# Design review: a minibinder against Vibrio MshE

One leucine stands out in this site on the Vibrio MSHA biogenesis protein MshE. In the starting complex, its backbone paired with a strand of the 64-residue minibinder, while both binder helices gathered around its side chain.

Target sequence: MGEMRDQETVEIGLRAALTGHLVLSTLHTNDAVDSALRMMDMGAPGYLVASSVRAVLAQRLIRRVCTDCSEPVELSADQKTWLEARFPNQVHSQFSKGQGCQSCNLTGYQGRIGVFELLELDQTLMDALRSNDAVGFAQKARKTKGYQPLLVSAMKLALEGVVSFDEVMLLGEGDGSGVAETHLL

Starting binder: QHHAMAIFPYSEENEKKILRMFKRIAKGEATLKDPNKLLKEIEKQGGYVDEFLPEEELAFELRR

Predicted structure:
């Protein structure tokens, strides 16, 4: 069901862009880099994606720590290892977790917050799409000035006590890559 | 999962306005609690909105 709607959105948006319009549309995706690549998987030629797509803003919703029962938490050894591999400058940072209370139905969480990742396509990225160079596209995208992956956005919130470290780990493992990237946040 | 699309006349100013909004959201300077707020702002610019979105895993793509 979502795949059919995604394909329709891609086709309509490309037609509108080719006729002198700005198009803001949505796509079901894990992150901004994958979004551009998925358009080609749904049938859009790389040269057409490259000529029309200007930016992708990806969103994920993650749970907020309940402020009524939030407390500092000691990370487990496995969590510290995960943290050091990805955010070595934050190995001594303090994180918070909800203990569970009546306000949050004993879950420790109340509400959700969006984390975002913006990818702007420059000429280098457009050239990679035209060449069907998915690996090169992904590598160059991560080097784009101002690029901040979803995981970094989530970690910033965790350092502020807004979300738990558990939510950051779930986000990082849910992308399915398995390859740890180091962030000097 | 719902999809939305806003289509409106191209202008360099409209493109820059949307990109500025994207940048503010990505920096945490503007809250996008509901994707429909972004689409409604763009609709004021003469765009067309087809569907409103569920909230979990979305990408907003800007094309010209």
């Amino acid at each position: 069901m979502g795949e059919m709607r995604d394909q329709e959105t891609v086709e309509i948006g490309l037609r509108a862009a080719l006729t002198g319009h700005l198009v803001l549309s949505t796509l079901h995706t894990n992150d901004a880099v994958d979004s551009a690549l998925r358009m080609m998987d749904m049938g859009a030629p790389g040269y057409l994606v490259a000529s029309s797509v200007r930016a992708v803003l990806a969103q994920r919703l993650i749970r907020r720590v309940c402020t009524d029962c939030s407390e500092p938490v000691e990370l487990s050894a496995d969590q510290k290892t995960w943290l050091e591999a990805r955010f070595p400058n934050q190995v001594h940072s303090q994180f918070s977790k909800g203990q569970g209370c009546q306000s949050c139905n004993l879950t420790g969480y109340q509400g959700r917050i969006g984390v975002f990742e913006l990818l702007e396509l420059d000429q280098t990225l457009m050239d990679a799409l035209r060449s069907n160079d998915a690996v090169g596209f992904a590598q160059k995208a991560r080097k784009t000035k101002g690029y901040q992956p979803l995981l970094v956005s989530a970690m910033k919130l965790a350092l502020e006590g807004v979300v738990s470290f558990d939510e950051v780990m779930l986000l990082g493992e849910g992308d399915g890559s398995g390859v740890a990237e180091t962030h000097l946040l | 999962q719902h999809h939305a699309m806003a289509i409106f006349p191209y202008s360099e100013e409209n493109e820059k306005k949307i990109l500025r909004m994207f940048k503010r959201i990505a920096k945490g300077e503007a809250t996008l609690k509901d994707p429909n707020k972004l689409l409604k702002e763009i609709e004021k610019q003469g765009g067309y909105v087809d569907e409103f979105l569920p909230e979990e895993e979305l990408a907003f793509e800007l094309r010209r």

Every structure and binding outcome here came from prediction, not measurement.

That leucine, target Leu24, lay on a strand flanked by the binder's two strands. The second of these also paired with the target stretch from Arg54 to Gln59. Each mutant was compared with the baseline, the best design up to that point.

## H3F

With H3F in place, predicted binding fell sharply. In the binder's N-terminal loop, His3 had rested against target Arg5 and Asp6 and hydrogen-bonded to Asp6. Phenylalanine cannot make that bond, but the mutant could not be placed reliably on the target, so the cause remained uncertain. The starting design stayed the baseline.

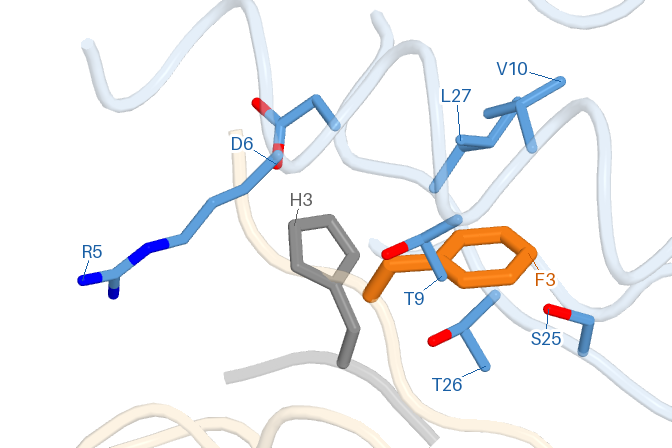
H3F near target Arg5, Asp6 and Thr9, with the old side chain in gray, the new one in orange and target residues in blue. Throughout, dashed lines are the polar contacts of just the one model drawn; the text counts only contacts that most of the models share.

## L62Y

Given L62Y, the model expected weaker binding. Leu62, on the binder's second strand, had touched target Leu22 and made backbone hydrogen bonds with Arg54 and Ala55. Tyrosine kept no consistent contact and the binder shifted, suggesting that the larger ring did not fit. Leu62 was retained.

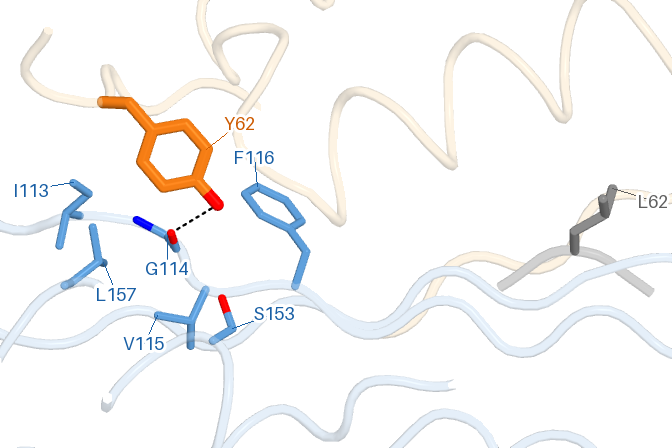
L62Y, with the old binder overlaid on the new pose, near target Ile113, Val115 and Phe116.

## A6V

The takeaway for A6V was that predicted binding deteriorated badly. Ala6, on the binder's first strand, had paired with the backbone of target Leu24, whereas the mutant gave no trustworthy bound arrangement. Valine usually suits strands, so its branched side chain may simply have lacked room. The mutation was dropped.

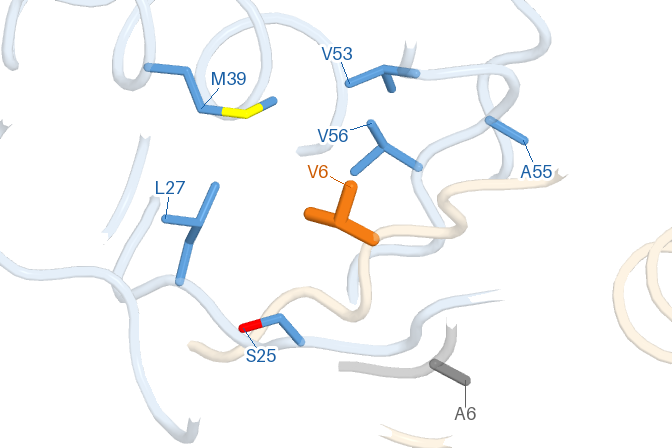
A6V, with the old binder overlaid on the new pose, near target Ser25, Leu27 and Met39.

## E57D

Predicted affinity for the target improved after E57D. In the loop before the binder's second strand, aspartate kept glutamate's salt bridge to target Arg60 and added a hydrogen bond to the backbone of target Leu61. The shorter side chain probably held the charge where it could serve both partners. Binder Glu56 meanwhile traded its links to target Leu61 and Arg112 for a backbone hydrogen bond to Gln59. E57D entered the baseline.

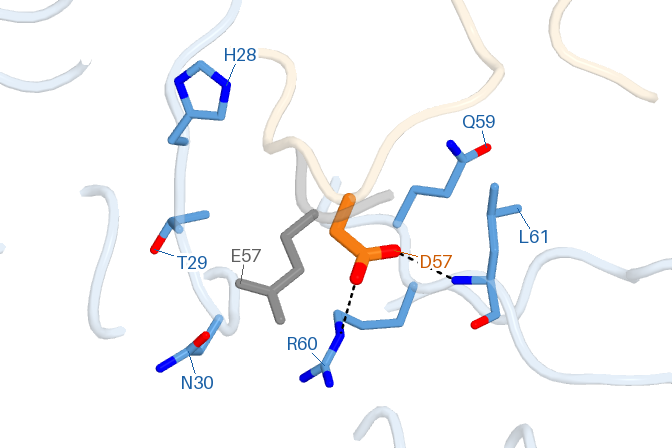
E57D beside target Gln59, Arg60 and Leu61.

## R24K

Modelled binding, given R24K, stayed about level. Neither arginine nor lysine made lasting contact with the target from this position on the binder's first helix, and the charge was conserved. The baseline kept Arg24.

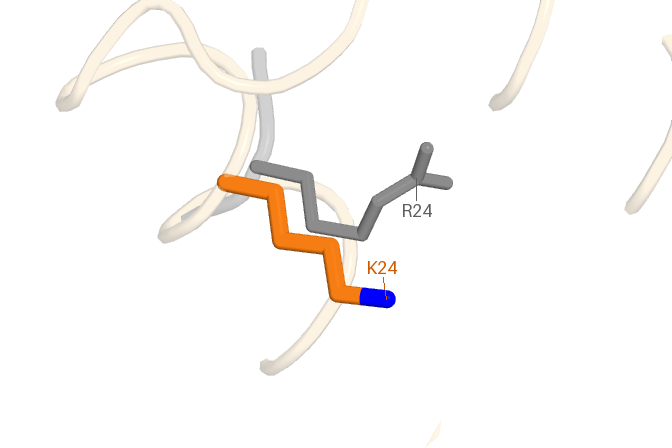
R24K on the binder, with no target residue near enough to be drawn.

## E61V

Where E61V was made, predicted affinity climbed steeply. Glu61, on the binder's second strand, had hydrogen-bonded to target Ser35 while lying among the nonpolar Leu27, Met39 and Val56. Valine gave up that bond, kept those neighbors and the backbone pairing with target Ser25, and also reached Val53. The likely benefit was that a hydrophobic pocket no longer had to hold a charge. A few first-strand contacts lapsed, but E61V was carried forward.

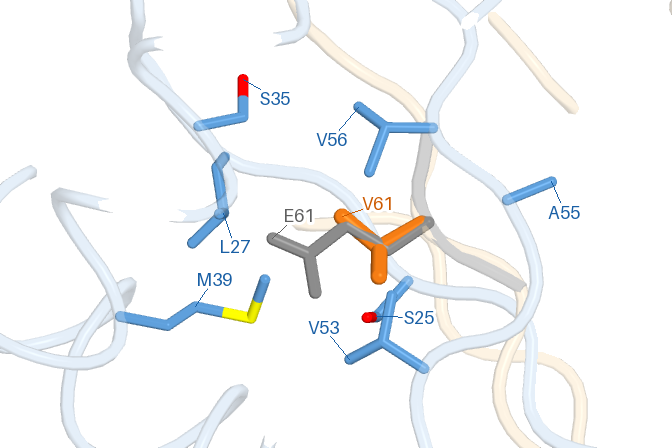
E61V among target Leu27, Ser35, Met39, Val53 and Val56.

## P35L and R63M

With P35L and R63M in place, computed binding rose. On the binder's second strand, Met63 lost arginine's hydrogen bond to target Ser25, stayed against Gly13, Leu14, Ser52 and Val53, and added packing against Val23. Leu35, in the second helix, only grazed target Leu24, which proline had not steadily contacted. Removing a charge from largely nonpolar surroundings could have helped, as could removing a helical proline, but the effects were not separated. Both joined the baseline.

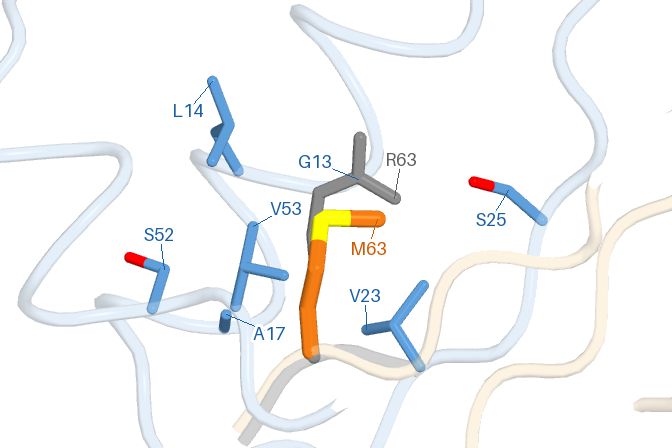
R63M among target Gly13, Leu14, Val23 and Val53.

## M5I and R64F

Given M5I and R64F, the model expected essentially unaltered binding. On the binder's first strand, Ile5 kept methionine's contacts with target Thr9, Ile12 and Ser25 and added Val23. At the C-terminus, Phe64 removed a positive charge beside target Arg54 and reached Leu22. These seemingly favorable changes brought no net gain, and neither was kept.

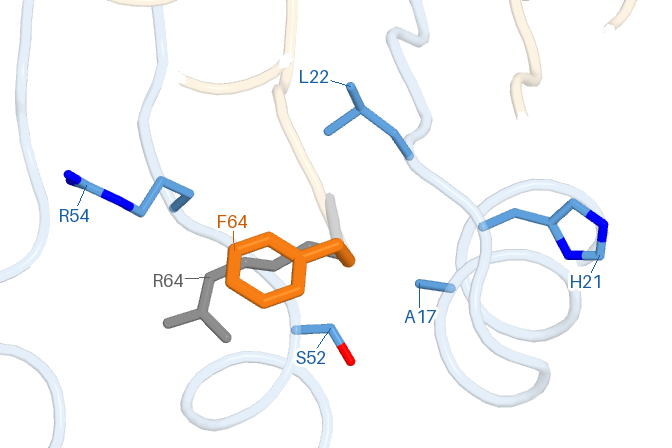
R64F near target Leu22, Ser52 and Arg54.

## E55D and E56K

For E55D with E56K, predicted binding held steady. Binder loop residue 55 only brushed the target in either form. Residue 56 bonded to target Gln59 through the backbone, which may explain why reversing its charge was tolerated. The baseline was unchanged.

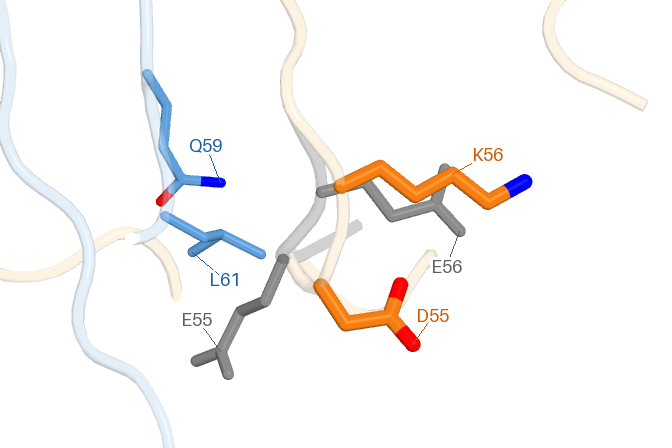
E55D and E56K near target Gln59 and Leu61.

## M63W

Predicted affinity after M63W was about unchanged. Tryptophan kept methionine's contacts, reached target Val10 and Met39, and hydrogen-bonded to Ser25. The pocket apparently accepted a large ring, though the binder's first strand exchanged some contacts, losing target Thr9 and Ala16, which may have offset any gain. Met63 stayed.

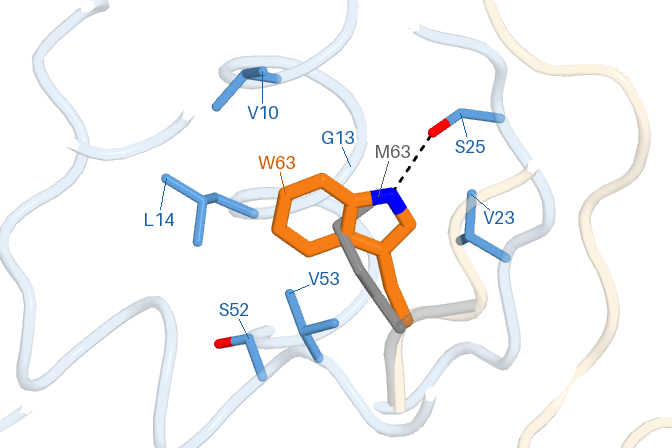
M63W among target Val10, Leu14, Val23 and Ser25.

## H3F and L53D

Modelled binding, given H3F and L53D, stayed level. Binder Phe3 lay against target Arg5, as histidine had, and also met Asp6 and His28. Binder loop residue 53 lost its contact with target Leu24 on becoming aspartate. H3F had been very damaging in the starting design, so its effect seemed to depend on the surrounding sequence in a way the contacts did not explain. Neither mutation was adopted.

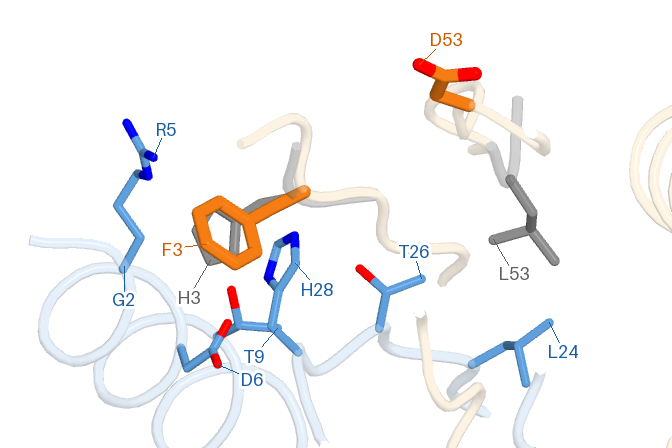
H3F and L53D with target Arg5, Asp6, Leu24 and His28.

## E15Q and E55L

Where E15Q and E55L were made, predicted affinity was preserved. On the binder's first helix, Gln15 still touched target Leu22 but lost glutamate's salt bridge to Arg54. Binder residue 55 remained at the fringe of the interface. The salt bridge appeared dispensable in this combination, and the baseline stood.

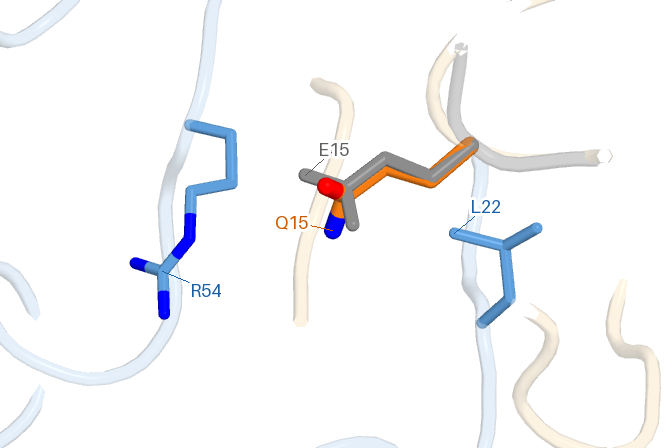
E15Q beside target Leu22 and Arg54.

## H3D and E15Y

With H3D and E15Y in place, computed binding remained about the same. Binder Asp3 gained a salt bridge to target Arg5 but sat near the similarly charged Asp6. Binder Tyr15 kept the packing against target Leu22 and Arg54 without glutamate's salt bridge. Gains and losses may have cancelled, and neither mutation went forward.

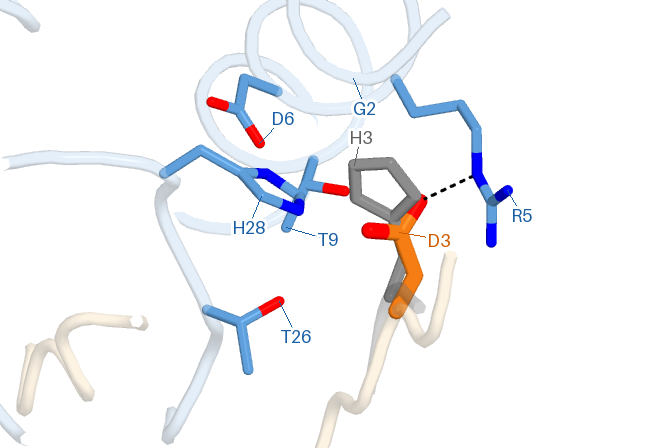
H3D near target Arg5, Asp6 and His28.

## V61I and M63F

Given V61I and M63F, the model expected little change in binding. Both larger side chains reached target Met39, and the backbone pairing with Ser25 and Val23 survived, while the binder's first strand lost some packing and gained some. With these positions already nonpolar, extra bulk seemed to offer little. Val61 and Met63 remained.

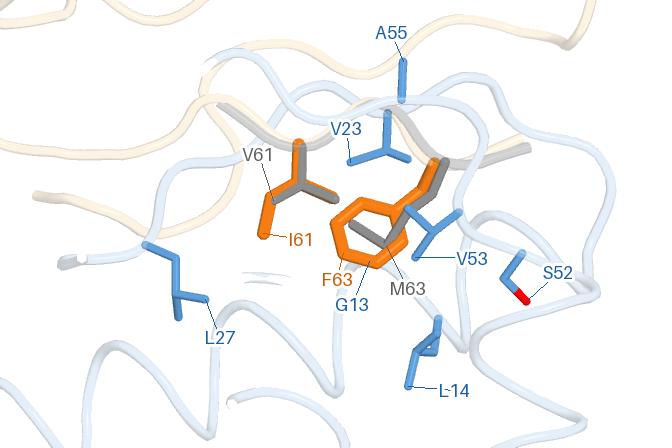
V61I and M63F among target Leu14, Val23, Leu27 and Val53.

## F8N and A59N

The result for F8N with A59N was that predicted binding deteriorated. These binder strand positions kept their backbone bonds to target Leu22 and Leu27, respectively, and Asn59 added hydrogen bonds to target Thr29, Asp31 and Ser35. Those bonds may not have repaid the cost of stripping water from an amide, or asparagine may have weakened either strand. Neither mutation could be blamed alone, and both were dropped.

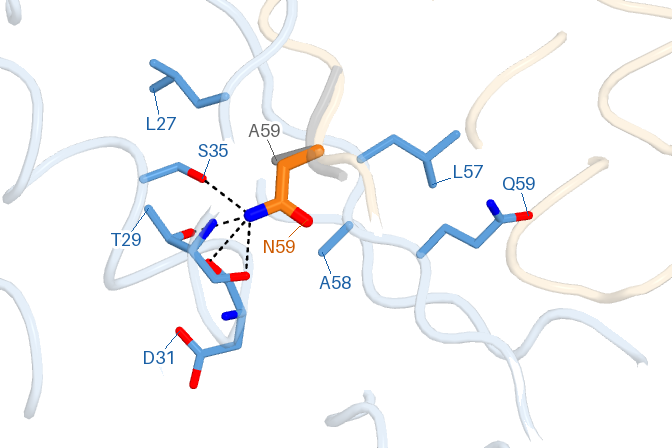
A59N near target Leu27, Thr29, Asp31 and Ser35.

## K23E

Predicted affinity after K23E was essentially unchanged. Lys23, on the binder's first helix, had formed a salt bridge with target Glu120. Glutamate put a like charge there instead, while still resting against target Leu118. Surrounding water may have softened the charge reversal. Lys23 was retained.

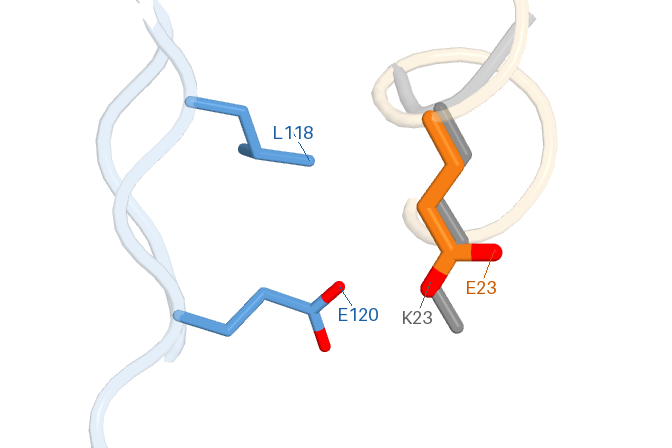
K23E beside target Leu118 and Glu120.

## The design with P35L, E57D, E61V and R63M

The best design carried these four mutations, and its predicted binding was far better than that of the start, with a confidently modelled interface.

Final binder: QHHAMAIFPYSEENEKKILRMFKRIAKGEATLKDLNKLLKEIEKQGGYVDEFLPEEDLAFVLMR

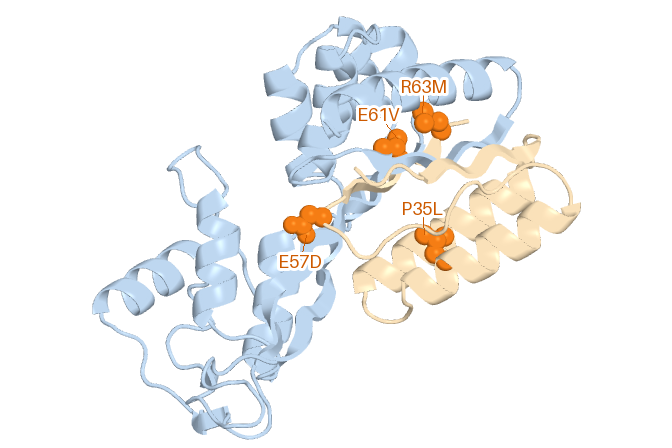
The whole final complex, with the target in pale blue, the binder in pale orange and side chains that differ from the start as orange spheres.

## What this target wants from a binder

The predictions favored a binder that paired both strands with the target, through binder residues 4, 6 and 8 and the run from 58 to 63. Nonpolar helix residues, including binder Phe22, Ile25 and Leu39, covered the target patch of Leu24, Leu57, Phe116 and Leu118, although those three binder positions were never varied.

The clearest preference was for a nonpolar side chain at binder position 61, where valine far outperformed glutamate and isoleucine was tolerated in a double mutant. Position 63 accepted methionine or an aromatic ring, with no clear reward for size. At position 57, aspartate was favored over glutamate, engaging both target Arg60 and the Leu61 backbone. Charge at binder positions 15, 23, 55, 56 and 64 seemed to matter little, though most were changed only in pairs.

The predictions argued against valine in place of binder Ala6, tyrosine in place of Leu62, and asparagines together at 8 and 59, while phenylalanine at 3 was a risk that depended on context. Overall, they favored intact strand pairing and well-fitted nonpolar side chains in the target's hydrophobic pockets over extra polar bonds from the strands.